# Binding a helical face of a Hyphomonadaceae GP-PDE domain protein

This site on a GP-PDE domain-containing protein from Hyphomonadaceae posed a problem of mixed chemistry. Its helices carried tyrosines and aliphatic side chains among arginines, lysines and glutamates, so a binder had to cover nonpolar surface while accommodating both kinds of charge.

Target sequence: MRAFLEGQAFAHRGFWGGETPENSLAAFRRARELGFGAECDVHLSSDKVPMVFHDFDLKRMCDQPASIGDCPADVLTQTRFIGSDETIPALAALLDETDDLPVLIELKTDESENYIELGRKVADLVRQYTAPLALMSFDYRIVRMCKSLHPGMKVGFLPDEGFSASAKDIQRVRSRSIYVAADFLAVNIGDLSAGAELSEELGLPLACWTIRNEKDLLACIDHKAAPIFENLPPDLVRNALST

Starting minibinder: SEQVKKEGKEVLEQFKALAKEANAKKTPEDKEKVIKKYLKKYPGLALVLNGYNYKQLFKLLKYYNNDPTPELAQQFVQGYIDIMGAKSKRKKEQ

The two are predicted to dock like this:
């Protein structure tokens, strides 16, 4: 797991910008071309196909009121991002195109989604690939389950943003990290110091999100955390990783 | 289901017994022997602990301290239920 994160930076939702939408195949191709890993977000379609998309509805990115879980995959793959010819990709399409770069796959859960089925469908899909992949989630239940279903899969735990504000929440994060047998932690930039302490205590590699400026990038490097970044020049990120 | 929940509670008791016996051992090698014995004897426990390596298992067993918190106990039972649910859905689709 340390080799997967050490010396690596991950383009948050791919290397998007300008006319290239977040979580698009074009954004992931760009991340690969630039020599970075990528992070992506995954939901299930109504017909239980893993789809790459951040929000639970299509309003912000596609100007449509539908929930992603209510749409079949063949509708989603024809749905364009605002201002682009790119459409919402299936996870399989992403994995077919990025077999040589590290990908962090965030499993998106809420009360309206079946976390068991999401975790199972994604784990079953990714086991068909030999690419450098890891799953991660804020939902510790899905992390544990995916590791049980696919023991060779690398899995990460995403503590809730702001967990470092209380000793109770830090203890809950510690307990869940030990319970899920996480292979790494991925913490919010505001929790970086507490996350680094847990990383050292538990012997877990660390990633940090979302890095949007040089100050935060250097803080990641100082704490030996892999940056999950956006809106940064590629050379800035590369130079920081070389220190 | 109520049957899977009952099985999860049995697995929790098996894990508690494992933790008590393994934590009493002095060396990693003796802890591993205890773990192997329990995983061979109890398929449900082996299922829940699938994917842990020994370093992770030692950490989990130490954290339990022979007397798990209610939260950790609930997580363990729920973990069994979740894994059995996932396996059931996979079998149904095949």
């Amino acid at each position: 797991m340390r080799a997967f994160l050490e010396g690596q930076a991950f383009a948050h939702r791919g290397f998007w910008g300008g006319e290239t939408p977040e979580n698009s195949l074009a954004a992931f191709r760009r991340a690969r071309e630039l020599g970075f890993g990528a992070e992506c977000d995954v939901h299930l379609s109504s017909d239980k196909v893993p789809m790459v998309f951040h929000d639970f509805d299509l309003k912000r990115m596609c100007d449509q009121p539908a929930s992603i879980g209510d749409c079949p995959a063949d509708v989603l793959t024809q749905t364009r991002f605002i201002g682009s010819d790119e459409t919402i990709p299936a996870l399989a399409a992403l994995l077919d195109e990025t077999d040589d770069l590290p990908v962090l796959i965030e499993l998106k859960t809420d009360e309206s989604e079946n976390y068991i089925e999401l975790g199972r469908k994604v784990a079953d899909l990714v086991r068909q690939y030999t690419a450098p992949l890891a799953l991660m989630s804020f939902d510790y239940r899905i992390v544990r389950m995916c590791k049980s279903l696919h023991p060779g899969m690398k899995v990460g735990f995403l503590p809730d943003e702001g967990f470092s504000a209380s000793a109770k929440d830090i203890q809950r994060v510690r307990s869940r990290s030990i319970y899920v047998a996480a292979d790494f932690l991925a913490v919010n930039i505001g929790d970086l110091s507490a996350g680094a302490e847990l990383s050292e205590e538990l012997g877990l590699p660390l990633a940090c999100w979302t890095i949007r400026n040089e100050k935060d990038l250097l803080a990641c490097i100082d704490h030996k955390a892999a940056p999950i970044f956006e809106n940064l020049p590629p050379d800035l990120v590369r130079n920081a990783l070389s220190t | 289901s109520e049957q899977v929940k009952k099985e999860g509670k049995e697995v929790l008791e098996q894990f508690k017994a494992l933790a008590k016996e393994a934590n009493a051992k002095k060396t990693p090698e003796d802890k591993e022997k205890v773990i192997k014995k329990y995983l061979k004897k109890y398929p449900g426990l082996a299922l829940v602990l699938n994917g842990y390596n020994y370093k992770q298992l030692f950490k989990l067993l130490k954290y339990y301290n022979n007397d798990p918190t209610p939260e950790l106990a609930q997580q363990f039972v729920q973990g069994y239920i979740d894994i059995m649910g996932a396996k059931s859905k996979r079998k149904k689709e095949q």

All structures and binding outcomes here were computed, and none came from an assay. Each design was built on the best so far, called the reference, and compared with it. The binder had 94 residues, so higher numbers always belong to the target.

## The binder's helices and the loop beside target R144

The first design combined L60P and E71K. L60 in helix 4 had rested against target I178, while E71 in helix 5 grazed R172 and R176. It ranked far worse than the start, and no reliable pose emerged. Proline may have disrupted the helix, or lysine may have been repelled by the arginines.

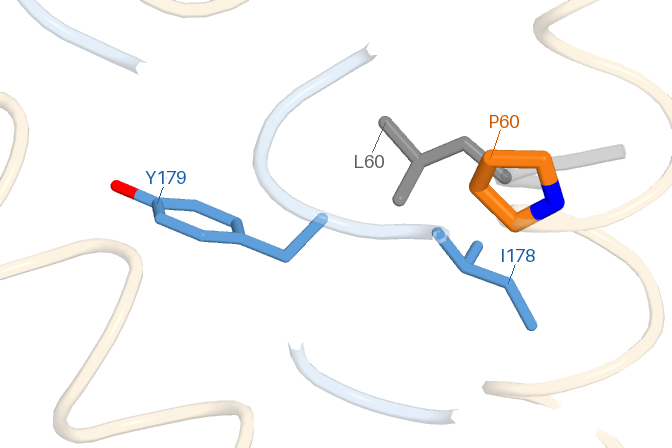
L60P near target I178 and Y179, with the old side chain gray, the new one orange and target residues blue. Only one of the repeated predictions is pictured each time, with dashes for its possible hydrogen bonds; some don't hold up in repeat predictions, and the text doesn't count them.

F76L and D82Y changed helix 5, where F76 skimmed target Y179 and D82 hydrogen-bonded to Y115 and touched I116. Predicted affinity decreased sharply. L76 met Y179 and Y82 lay against Y115 and R141, but this packing apparently could not replace the lost hydrogen bond.

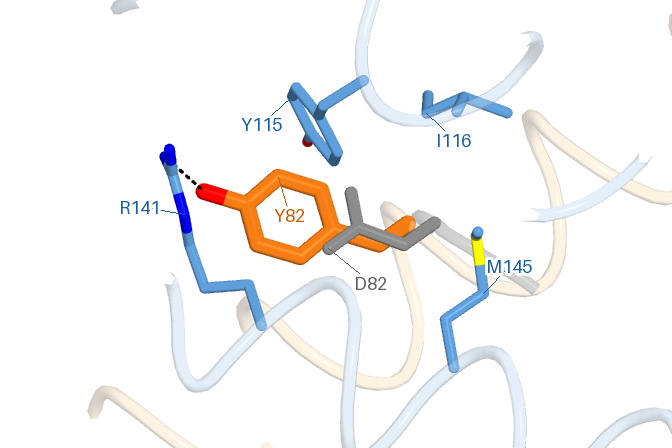
D82Y among target Y115, I116, R141 and M145.

Next came G51V, G85A and R90H. Loop residue G51 had brushed target R144, K147 and P151, G85 had grazed I116, and R90 had paired with D124. The design came out behind in the prediction. H90 lost the salt bridge, and V51 gained contacts while neighboring N50 lost its hydrogen bonds to R144 and S148, suggesting that valine displaced the loop.

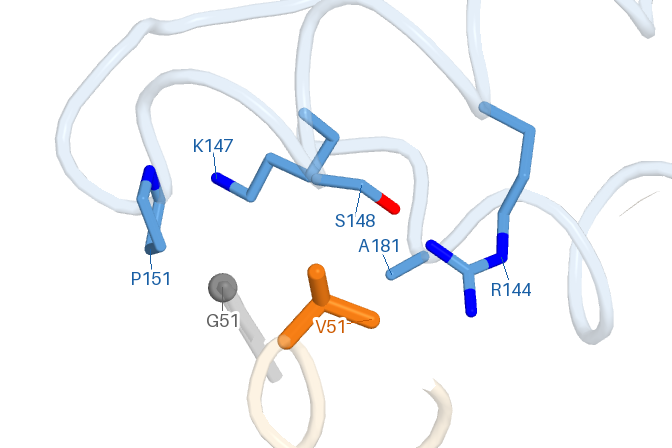
G51V beside target R144, K147, S148 and A181.

K59R and K89L replaced two lysines. K59 had touched target I178 and hydrogen-bonded to the L202 backbone, and K89 had lain against R120. The modelled interaction got stronger, and this became the reference. R59 kept those contacts and added packing against L202, while L89 met E117 and R120. Broader packing or less positive charge near R120 could explain the gain.

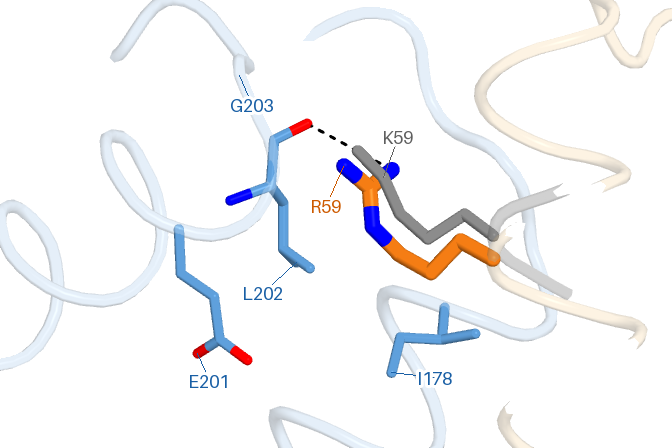
K59R near target I178, E201 and L202.

L72I, F76I and R90E followed in helix 5. L72 had lacked a steady contact, F76 leaned on target Y179, and R90 bridged to D124 while sitting near the positive R120. Predicted affinity increased, and all three edits entered the reference. Both isoleucines made only glancing contacts, while E90 settled against R120. Relieving repulsion plausibly outweighed the lost salt bridge, although no edit was tested alone.

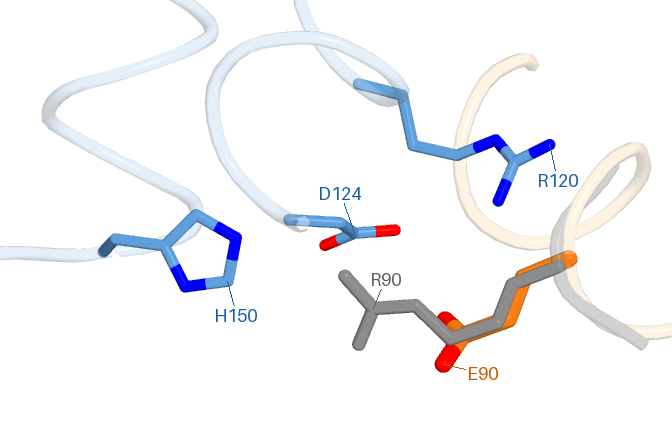
R90E with target R120, D124 and H150.

## The surface around target Y179 and the charged patch at R120

Y52F, R59E and Q75E came together. Binder Y52 had hydrogen-bonded to the target Y179 backbone, R59 covered I178 and L202, and Q75 lay against Y140 and Y179. The design was predicted to bind much more weakly. F52 kept its packing but lacked the bonding hydroxyl, and E59 hardly reached I178. Those losses probably outweighed a new hydrogen bond from E75 to Y140.

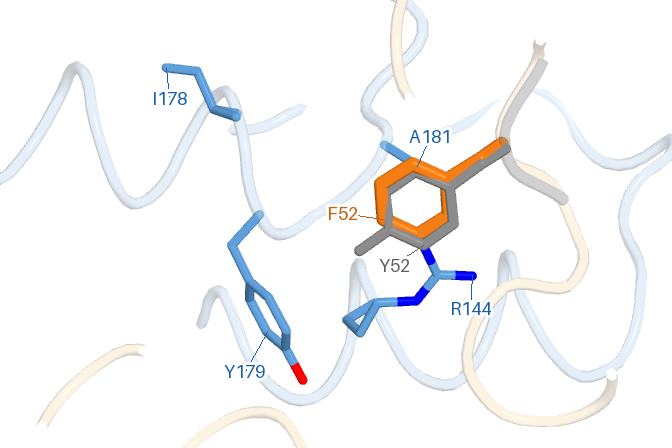
Y52F beside target R144, Y179 and A181.

Another design carried L60E, D82G and E93K. L60 had skimmed target I178 and Y179, D82 engaged Y115 and M145, and E93 formed salt bridges with R120 and K121. It fell far behind in the prediction. E60 met I178, G82 lost the Y115 hydrogen bond, and K93 paired with D124 but faced the positive K121. Glycine may also have loosened helix 5.

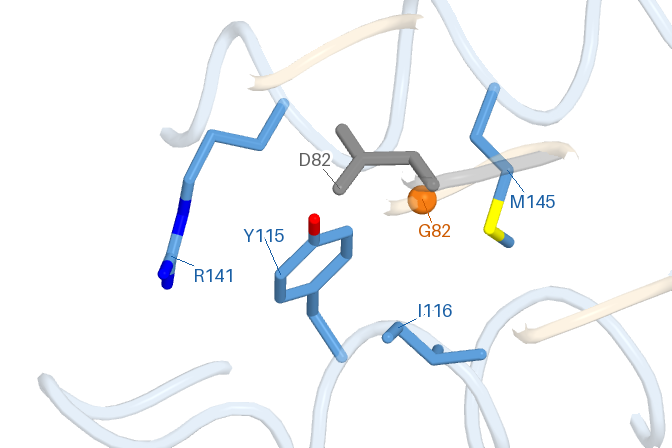
D82G near target Y115, I116 and M145.

I83W and E93Y altered a contact with target S148 and the same salt bridges. The modelled interaction got weaker. Despite its size, W83 only brushed S148 and L149, while Y93 hydrogen-bonded to E117 and touched K121. That was probably a poor exchange for charge pairing.

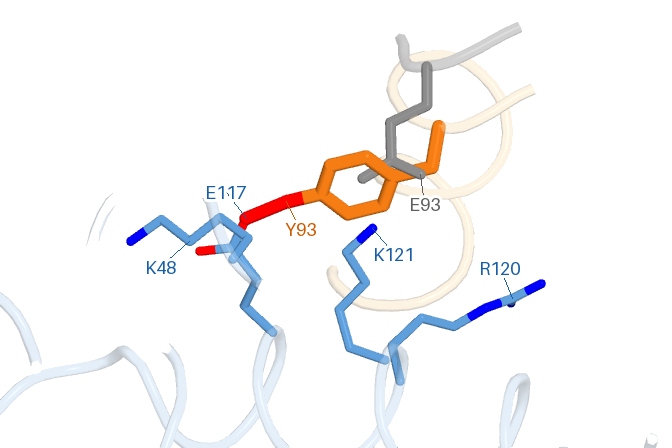
E93Y with target E117, R120 and K121.

R59K, I72T and E93N replaced residues that had, respectively, covered target I178 and L202, grazed S175 and Y179, and paired with R120 and K121. This design ranked worse. K59 preserved the packing and T72 remained peripheral, so the salt bridges missing at neutral N93 were the likeliest cause.

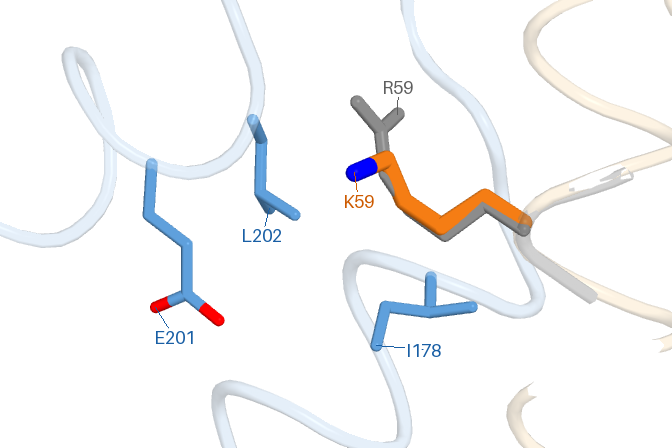
R59K beside target I178, E201 and L202.

Y63D, Q75E and L89E spanned both helices. Y63 had hydrogen-bonded to target Q171 and S175 and covered I178, Q75 touched Y140 and Y179, and L89 met E117. Predicted affinity decreased steeply. D63 traded its contacts for a salt bridge to R174, E75 bonded to Y140, and binder E71 lost its bridge to R176. Losing the ring and placing E89 near the negative E117 both looked costly.

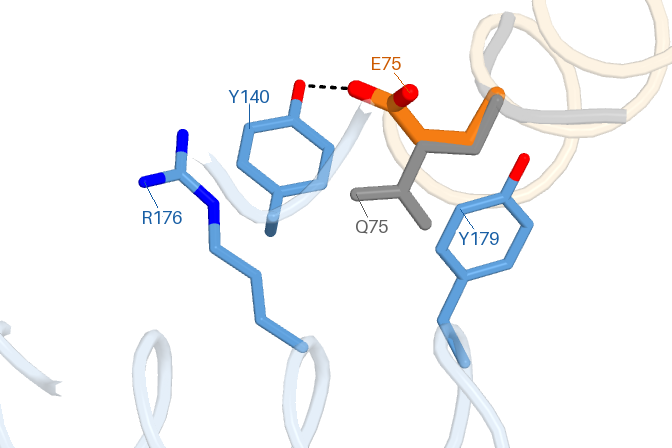
Q75E among target Y140, R176 and Y179.

## The contacts around target S148, Y115 and I178

G51A, I76F and A86E changed lightly engaged positions: G51 near target K147, I76 near Y179, and A86 near R120 and L149. The design ranked far worse. A51 met K147, F76 stayed marginal and E86 gained a salt bridge to R120. However, the binder's N50 backbone lost its bonds to R144 and S148, suggesting that even a methyl group at 51 disturbed the loop.

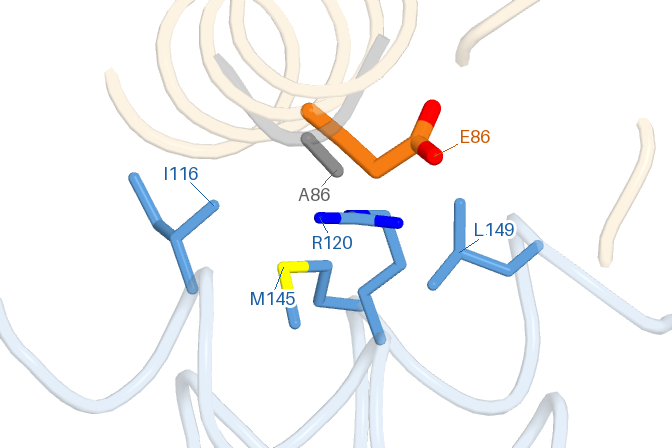
A86E with target I116, R120, M145 and L149.

G51Y and D82M replaced the glycine skirting target K147 and the aspartate bonded to Y115. The modelled interaction became much weaker. Y51 spread over K147, S148 and P151, again at the expense of N50's backbone bonds, and M82 touched Y115 and M145 without a hydrogen bond. Bulk seemed a poor substitute for polar contacts.

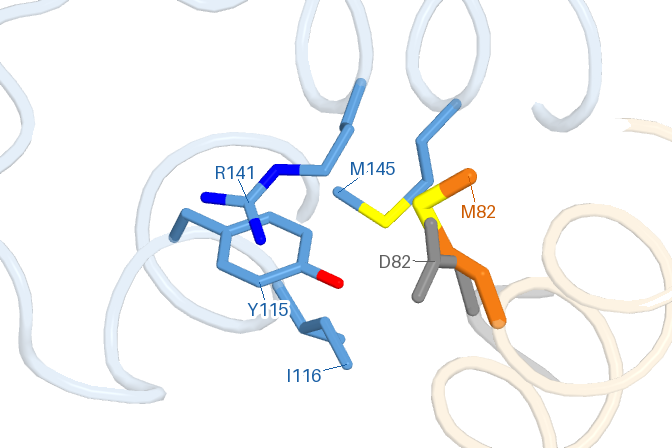
D82M beside target Y115 and M145.

Y63F removed the hydroxyl bonded to target Q171 and S175, and I83Q changed the side chain resting on S148. Predicted affinity decreased. F63 lay against R174, S175 and I178, while Q83 bonded to the M145 backbone and touched L149. Either the missing hydroxyl or the cost of burying a polar amide could have been responsible.

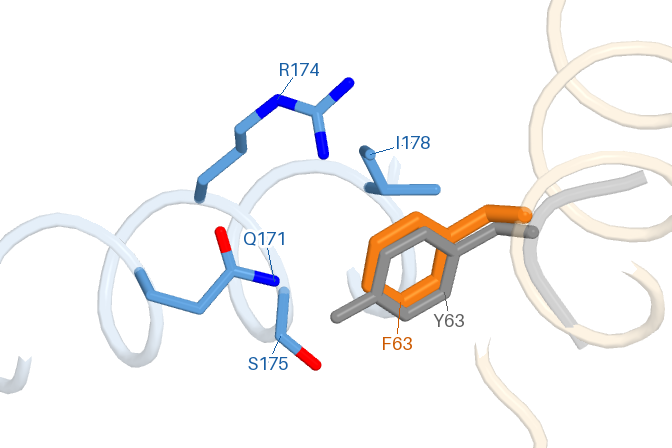
Y63F near target Q171, R174, S175 and I178.

In the design with G51A, R59V and E90W, the old residues had brushed target K147, covered I178 and L202, and leaned on R120, respectively. It came out far behind in the prediction. W90 added contact with H150 and a hydrogen bond to D124, but V59 no longer reached L202. N50's backbone bonds disappeared again, pointing to the loop as one likely cause.

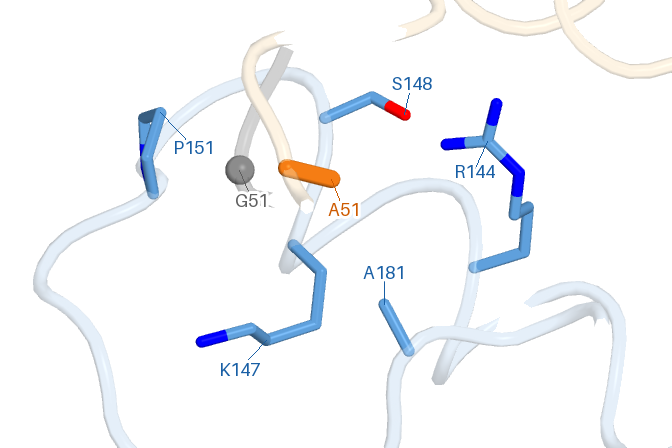
G51A beside target R144, K147, S148 and P151.

Y52A, L60K and L89M were tried together. Y52 had nestled against target R144, Y179 and A181, L60 skimmed I178, and L89 touched E117. Binding was predicted to be far weaker, and the pose shifted. K60 paired with E201 but approached the positive R174, and M89 added I116. A52 scarcely reached A181, so removing the ring may have cost the binder an anchor.

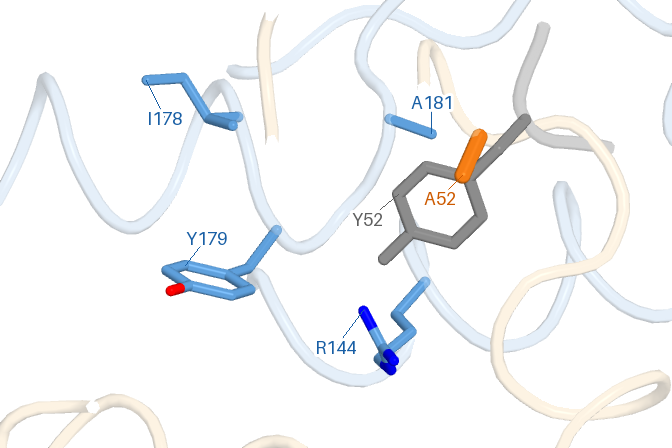
Y52A with target R144, Y179 and A181.

L47V, N50D and R59K came next. L47 had grazed target S148, N50 bonded to R144 and S148 and touched P151, and R59 covered I178 and L202. The design ranked far worse. V47 stayed marginal, and K59 swapped packing for a bond to the L202 backbone. D50 kept its backbone bonds but lost its packing and its side-chain bond to the S148 backbone, probably because aspartate lacks asparagine's hydrogen-bond donor.

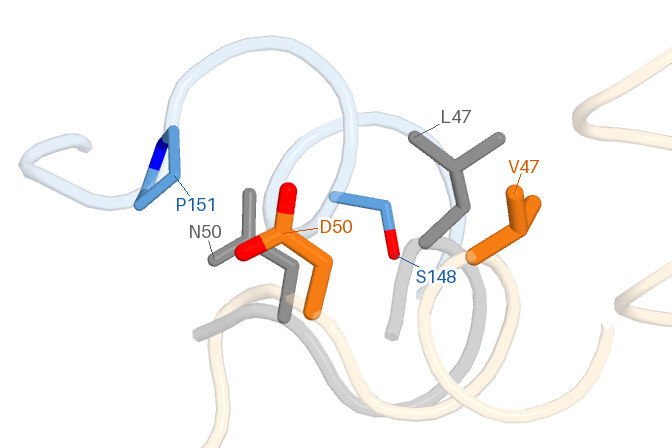
N50D and L47V near target S148 and P151.

G51E and D82L changed the glycine beside target R144 and K147 and the hydrogen-bond partner of Y115. Predicted affinity decreased greatly. The binder could not be placed with confidence, so no contacts were available to explain the result.

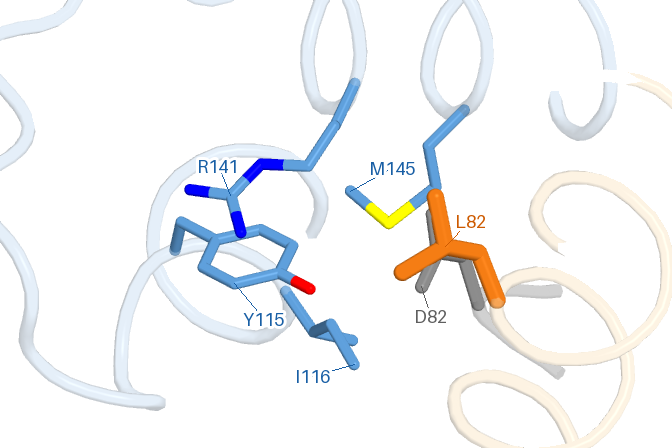
D82L with target Y115, I116, R141 and M145.

## The whole interface

The best design carried K59R, L72I, F76I, K89L and R90E. It ranked far better than the start, with a confidently predicted interface.

Final sequence: SEQVKKEGKEVLEQFKALAKEANAKKTPEDKEKVIKKYLKKYPGLALVLNGYNYKQLFRLLKYYNNDPTPEIAQQIVQGYIDIMGAKSLEKKEQ

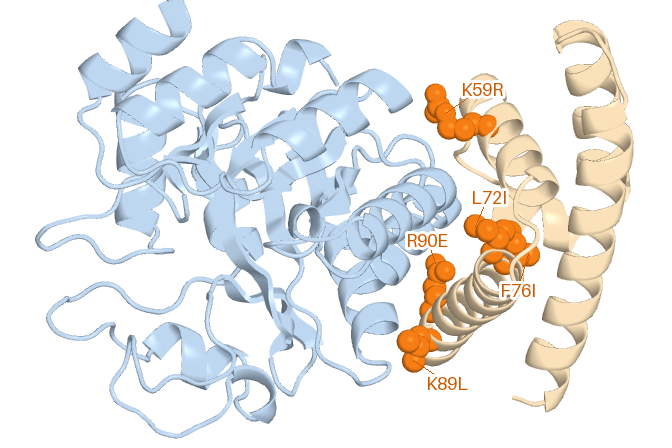
The final complex, with the target pale blue, the binder pale orange and side chains that differ from the start as orange spheres.

Because edits always came in groups, preferences at single positions remain inferences. The predictions favored a close-fitting binder loop, with asparagine at 50 bonding to target R144 and S148, glycine at 51, and tyrosine at 52 supplying a ring and a hydroxyl at Y179. Along the helices, they favored arginine at 59 across I178 and L202, tyrosine at 63 bonding to Q171 and S175, glutamine at 75 against Y140 and Y179, aspartate at 82 bonding to Y115, and isoleucine at 83 against S148. Facing target R120 and K121, they favored leucine at 89 and glutamates at 90 and 93.

The predictions argued against larger residues at 51, proline in helix 4, positive charge facing R120 and K121, and giving up hydrogen bonds at 50, 52, 63 or 82, even in exchange for more packing.